Minibinder mutations against a Trichomonas vaginalis ubiquitin-conjugating enzyme family protein

The target is a ubiquitin-conjugating enzyme family protein from Trichomonas vaginalis.

Target sequence: MNAKRIQMEFKSLNEKSPGRATAEFVEDNINNWNISFPGPAGTPYEGFRIKLHLTLPAKYPHQAPDVRFSPPIFHPNVDENGDICWGEDHYKASMHILDIVQIIIDMLKNPNIEKVRDMEAGKLYAENRPQFDKIVKQKLASTHSKL

Starting binder, 94 residues: SKFGEFYVLIIFLRQFRKVLQKNPDKDDIIDELRDFLEDNLREHGDNDDSLDSMDKNISDDDKKEIRRLMRKTVYDNDEKAMYKLLELTEKIKL

Predicted starting complex, target first:
């Protein structure tokens, strides 16, 4: 168990608070985090509290955390289960959870069109932004808290 | 932040207790626990004014006893104090 690293990262995320993100342990388990942040300004996520669930594997930090939107959101890089293509193939043990959270916040602002996990979301984002935005807001209204 | 230093420390100590109960190779876990406690003592272990407003659900008597047992565990290499610390923090209501 890498308790010193995990404690440092929990404090660091909550102190630096990228995108005003904060973290809590789920059921007092240091390996399960709920992370929330306000939807970024200038996106259709604005006005809602966005939520991530993060799970640390036994070999953390030598293996990447599992992170997903829970509840799921409508986004080109996010599938129906909330699974995120955020660049896990470039993960290194030197990356911290706050860096991963910043990457995900940036992805909400600027989807990666080369890493599409939801084809409908990807097509609408590229071809019909008003309809994309409308669907994002409709799904959030049914599953997320407004700010 | 929402969480004080004692709240976070107690959560980690509860995790160490669970791992010790499940793992037949206790020596490596005990060494990691001592290193973890030493790190926490170097940062905040001697200061009773640290983050008290965020740890308001933890009594001053419990905070004082936690610090005492941490110091005995680390500086006196007292394994009995280590197990007392784990037992105490398991009982504290957060």
């Amino acid at each position: 168990m890498n308790a010193k690293r995990i404690q440092m990262e929990f404090k660091s995320l909550n102190e630096k608070s990228p995108g005003r993100a904060t973290a809590e342990f789920v059921e007092d388990n240091i390996n399960n985090w709920n992370i929330s942040f306000p939807g970024p300004a200038g996106t259709p996520y604005e006005g809602f509290r966005i939520k991530l669930h993060l799970t640390l594997p036994a070999k953390y930090p030598h293996q990447a955390p599992d992170v997903r939107f829970s509840p799921p959101i409508f986004h080109p890089n996010v599938d129906e289960n909330g699974d995120i293509c955020w660049g896990e193939d470039h993960y290194k043990a030197s990356m911290h959870i706050l860096d991963i959270v910043q990457i995900i916040i940036d992805m909400l602002k600027n989807p990666n069109i080369e890493k599409v996990r939801d084809m409908e979301a990807g097509k609408l984002y590229a071809e019909n932004r008003p309809q994309f935005d409308k669907i994002v807001k409709q799904k959030l209204a049914s599953t997320h808290s407004k700010l | 932040s929402k969480f004080g230093e004692f709240y976070v420390l107690i959560i980690f100590l509860r995790q160490f207790r669970k791992v010790l109960q499940k793992n037949p190779d206790k020596d490596d876990i005990i060494d990691e626990l001592r290193d973890f406690l030493e790190d926490n003592l170097r940062e905040h272990g001697d200061n009773d004014d640290s983050l008290d407003s965020m740890d308001k659900n933890i009594s001053d008597d419990d905070k004082k006893e936690i610090r005492r047992l941490m110091r005995k565990t680390v500086y006196d290499n007292d394994e009995k104090a280590m197990y007392k610390l784990l037992e105490l923090t398991e009982k504290i209501k957060l």

The site comprises target residues in a helix (A3, K4, I6, Q7, M8, F10, N14), a strand (T22 to F25) and loops (M1, E27 to N31). The binder meets it with an N-terminal loop and helices 1 and 2. All structures and binding effects are computed, not measured. Each round mutates the best binder so far, called the template, which is initially the starting design.

Round 1. Modeling suggests that, upon E5Y and T89V, the binder roughly retains its affinity. In helix 1, E5 forms a salt bridge with target K11, whereas Y5 only grazes target Q7, so the bridge seems dispensable. Position 89, in helix 4, has no steady target contact either way. The template stays.

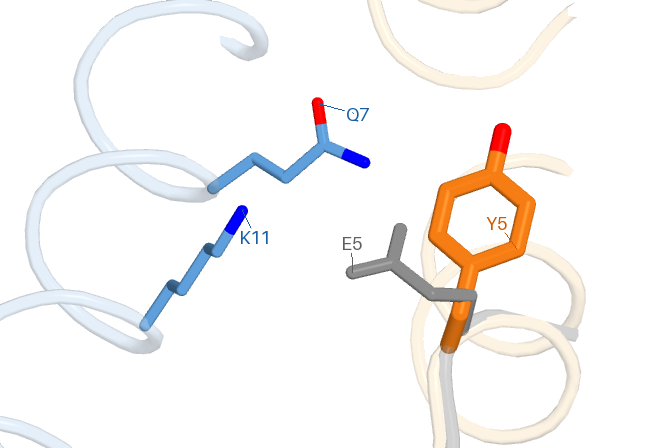
E5Y near target Q7 and K11, with the old side chain gray, the new one orange and target residues blue. In every panel, a dashed line is a polar contact in that particular model; the description keeps to bonds found in a majority of the models.

Round 2. The binder bearing F16N and E32K is predicted to stick far worse than the template. F16 in helix 1 covers target M1 and A3, while E32 in helix 2 touches target M1 and hydrogen-bonds to the A3 backbone. The variant cannot be placed reliably. Lost hydrophobic cover, the charge reversal or both may be responsible.

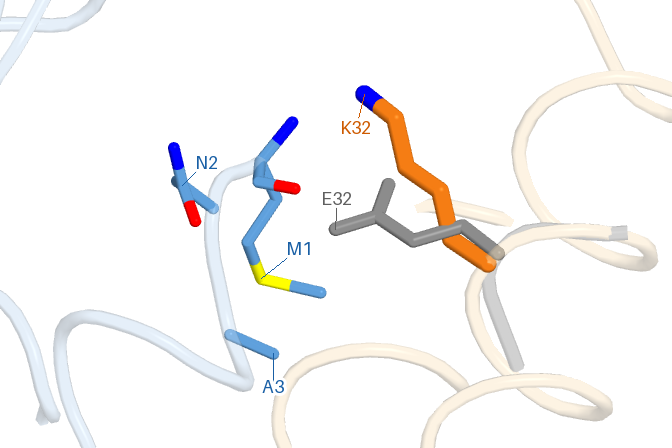
E32K near target M1, N2 and A3, with the variant laid onto the template's pose.

Round 3. With E5S and F36L, affinity is expected to fall sharply. F36 in helix 2 spans target A3, K4 and Q7, but the smaller leucine reaches only A3. S5 makes no steady contact. Since losing the E5 bridge is tolerated in round 1, the missing ring is the likelier cause.

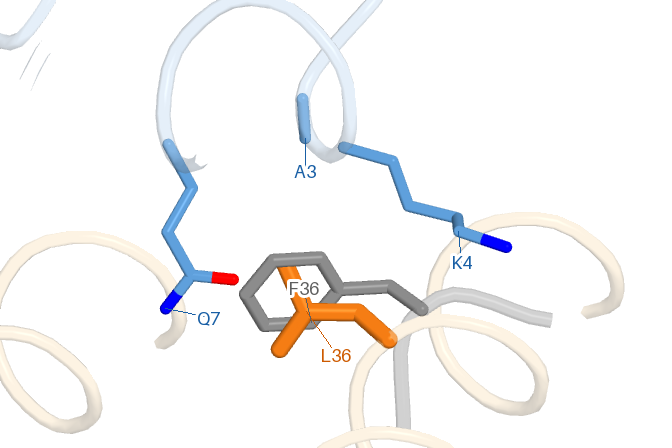
F36L near target A3, K4 and Q7.

Round 4. Modeling suggests that E32L with D39H costs the binder affinity. L32 gives up the contacts with target M1 and A3. In helix 2, H39 still lies against target K4 but lacks the aspartate's salt bridge, which binder D35 takes over. Either lost acid could matter.

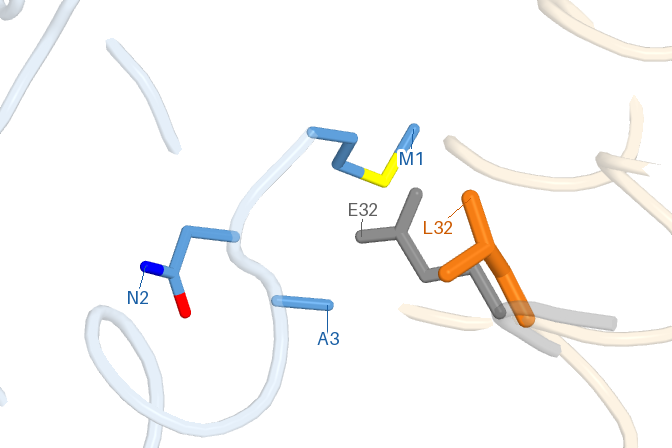
E32L near target M1, N2 and A3.

Round 5. The variant carrying Q15A and E32D is predicted to bind much more weakly than the template. Q15 in helix 1 touches target M1 and I30, while alanine keeps only I30. D32 retains its charge but scarcely reaches target M1 and loses the backbone hydrogen bond. Both side chains shorten, plausibly leaving that methionine poorly covered.

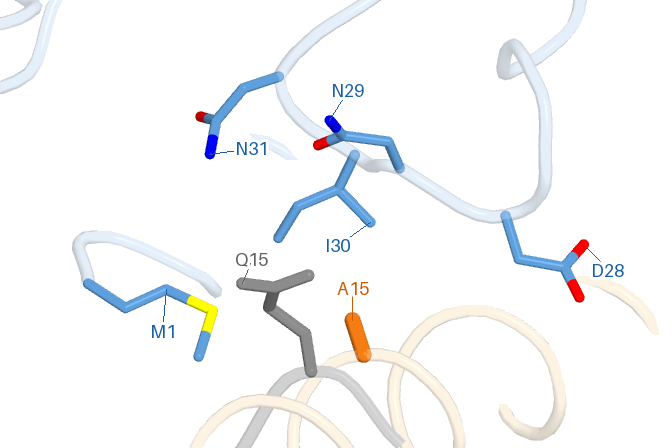
Q15A near target M1, D28, N29, I30 and N31.

Round 6. In the event of F3Y and E5Y, affinity is expected to increase. In the binder's N-terminal loop, Y3 preserves the phenylalanine's contacts with target F10 and E24, and adds packing and a backbone hydrogen bond at target F25. Y5 again only brushes target Q7. Given round 1, the hydroxyl added at position 3 is the likelier source of the gain. Both mutations enter the template.

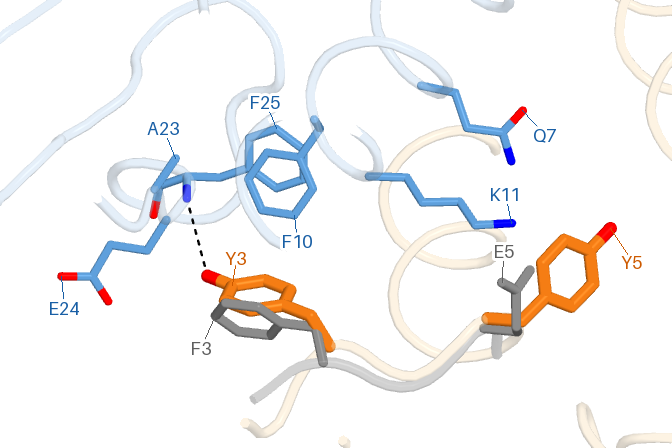
F3Y and E5Y near target Q7, F10, K11, A23, E24 and F25.

Round 7. Modeling suggests that, upon I11D and E32W, the binder loses much of its affinity. No dependable complex emerges. I11 in helix 1 rests against target F25 and D28, where aspartate would meet a nonpolar ring and a like charge. Tryptophan also replaces the glutamate that, in this template, hydrogen-bonds to the target M1 backbone. The two effects cannot be separated.

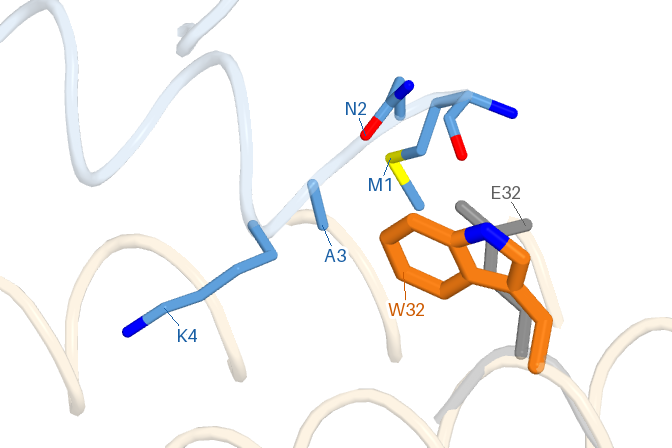
E32W near target M1, N2, A3 and K4, with the variant laid onto the template's pose.

Round 8. The binder bearing E32K and D39N is predicted to stick worse than the template. K32 loses the hydrogen bond and hardly meets target M1. N39 stays against target K4, which again pairs with binder D35. The milder loss than in round 2 suggests that F16N contributes there, although the template and accompanying mutation differ.

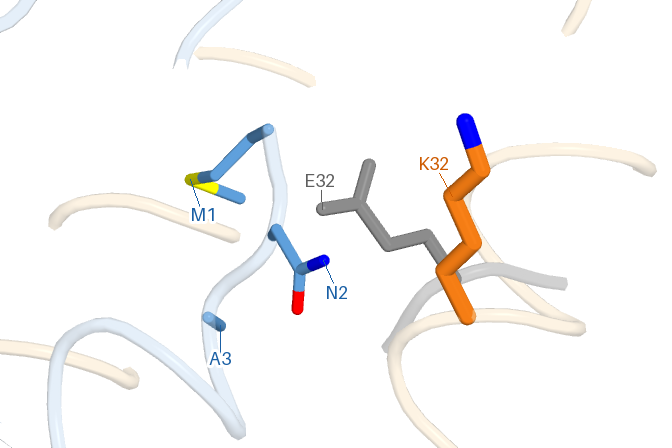
E32K near target M1, N2 and A3.

Round 9. With Y5W and F12H, a large drop in affinity is expected. The variant's position on the target is uncertain. Y5 is peripheral, whereas F12 in helix 1 nestles among target A3, I6, Q7, F25 and I30. A smaller, polar histidine probably suits this largely hydrophobic patch poorly, though it is not tested alone.

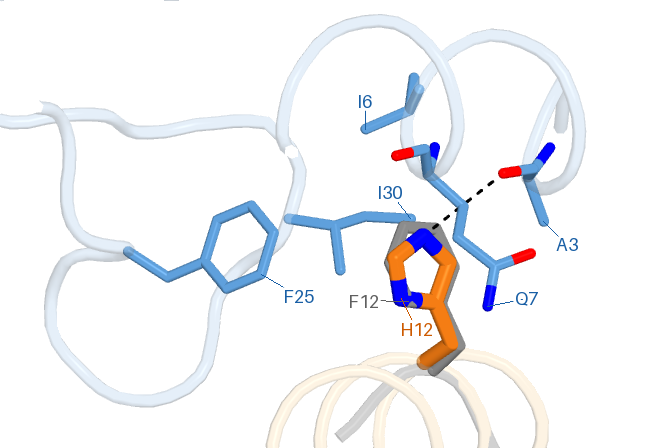
F12H near target A3, I6, Q7, F25 and I30.

Round 10. Modeling suggests a large loss of affinity upon Y3F and N40Q. Restoring phenylalanine removes both contacts with target F25. In helix 2, Q40 keeps the asparagine's hydrogen bond to target Q7, but neighboring binder F36 loses touch with target K4. The longer amide may disturb the fit, adding to any cost of the reversion.

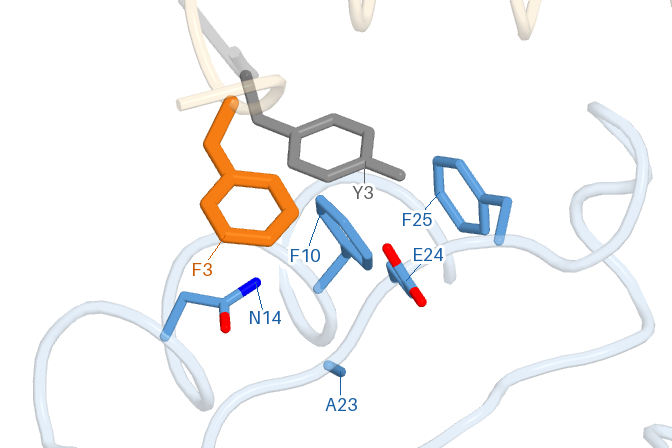
Y3F near target F10, N14, A23, E24 and F25.

Round 11. The variant carrying Y5S and I11Y is predicted to bind far less well than the template. S5 trades a faint contact with target Q7 for one with K11, and Y11 meets target F25 and D28 as isoleucine does. The contacts do not explain the loss. Tyrosine may be too bulky here, or serine may weaken helix 1.

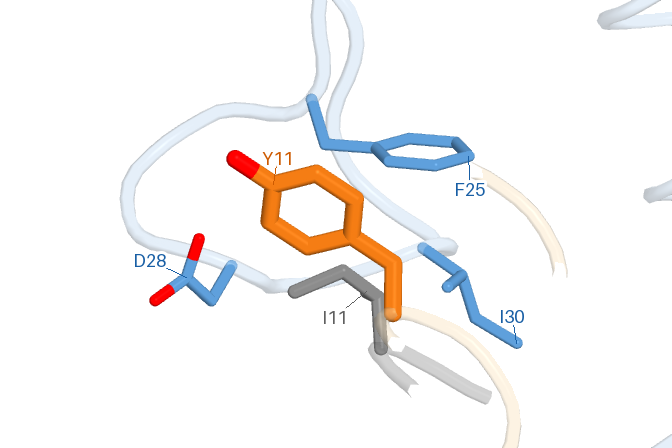
I11Y near target F25, D28 and I30.

Round 12. In the event of Y3E and E43Q, affinity is expected to stay about level. E3 gives up the tyrosine's contacts and only skims target N14. In helix 2, Q43 loses the salt bridge that E43 makes with target K4 in this template. Binder D35 pairs with that lysine instead, and binder Y7 hydrogen-bonds to target D28. These gains may compensate, and a ring at position 3 appears not to be essential. The template stays.

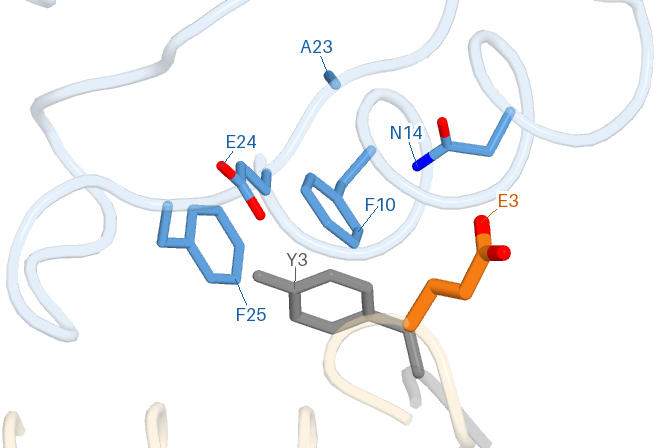
Y3E near target F10, N14, A23, E24 and F25.

Round 13. Modeling suggests that, upon Q15M and F36N, the binder loses affinity heavily. It finds no credible placement. Methionine should be chemically compatible with target M1 and I30, whereas small, polar asparagine removes the ring spanning target A3, K4 and Q7. Together with round 3, this points to F36N without isolating it.

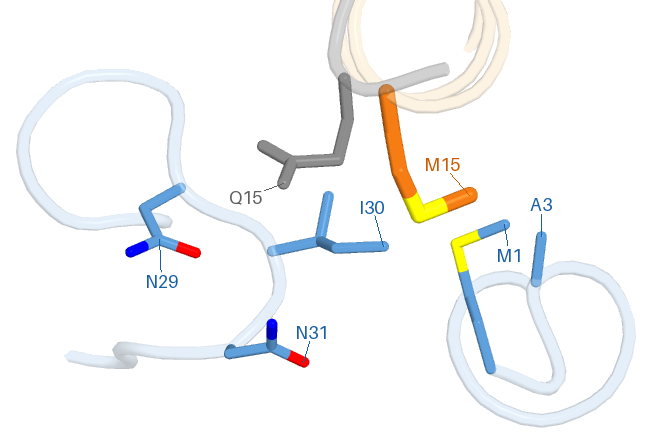
Q15M near target M1, A3, N29, I30 and N31.

Round 14. The binder bearing Y3H and Q15F is predicted to stick better than the template. H3 keeps target F10, exchanges E24 and F25 for N14 and T22, and hydrogen-bonds to the A23 backbone. F15 adds target N29 to M1 and I30, plausibly covering these two nonpolar side chains better than glutamine. Salt bridges also form from binder K2 to target E24 and from binder R14 to target D28. Neither mutation can be credited alone, and both enter the template.

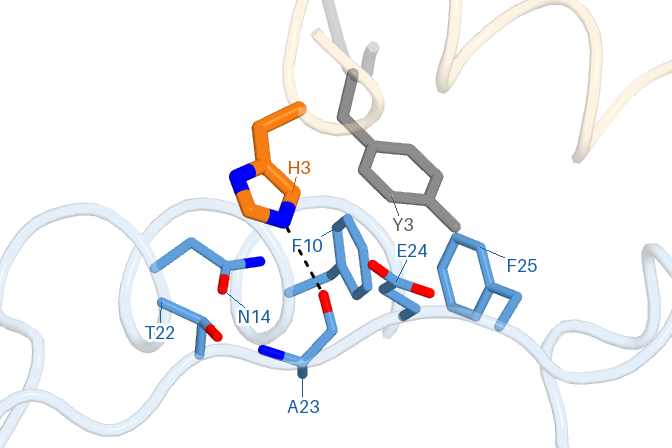
Y3H near target F10, N14, T22, A23, E24 and F25.

Round 15. With F36M and D39E, affinity is expected to decrease. M36 still reaches target A3, K4 and Q7, and E39 still touches K4. However, binder N40, R14 and E43 lose their polar links to target Q7, D28 and K4, respectively, while binder E43 and H44 engage target K11. Flexible methionine may seat helix 2 less firmly than a ring, though the longer acid could also contribute.

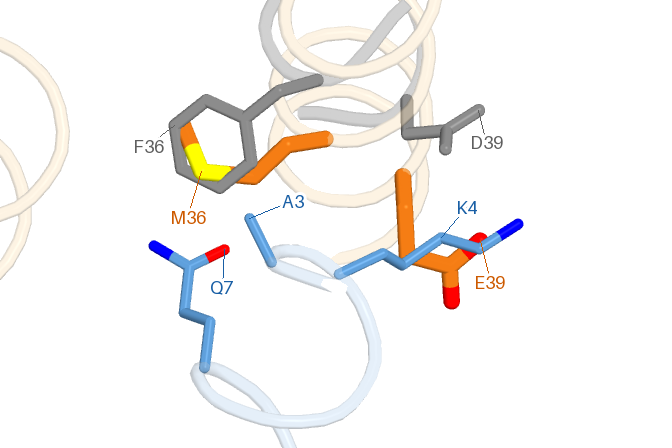
F36M and D39E near target A3, K4 and Q7.

The best design is that of round 14, which differs from the start by F3H, E5Y and Q15F. Its predicted binding is far better than the start's, and its interface is modeled with confidence.

Final binder: SKHGYFYVLIIFLRFFRKVLQKNPDKDDIIDELRDFLEDNLREHGDNDDSLDSMDKNISDDDKKEIRRLMRKTVYDNDEKAMYKLLELTEKIKL

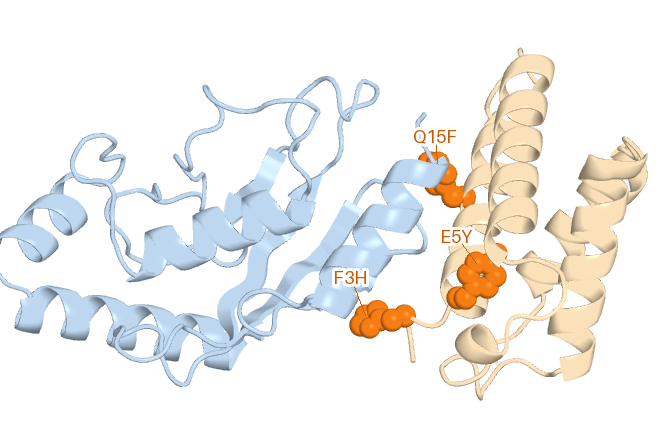
The final complex, with the target pale blue, the binder pale orange and side chains that differ from the start as orange spheres.

The predictions favor a hydrophobic core, although paired mutations make each assignment an inference. Binder F12 fills the patch around target I6, F25 and I30, flanked by V8 against target F10 and I11 against target F25. Binder F15 and F16 cover target M1, and F36 spans target A3, K4 and Q7. At the rim, both improvements include a ring at binder position 3 that can hydrogen-bond to the target strand's backbone, though glutamate is tolerated in one pairing. Binder N40 supplies a short amide for target Q7, and binder K2, R14 and E43 complement the charges of target E24, D28 and K4.

The predictions disfavor small or polar replacements for binder F12, F16 and F36, and aspartate or tyrosine at position 11. Binder E32 and D39 are also best kept, since every variant altering either fares worse, even though E32 makes no steady contact in the final model.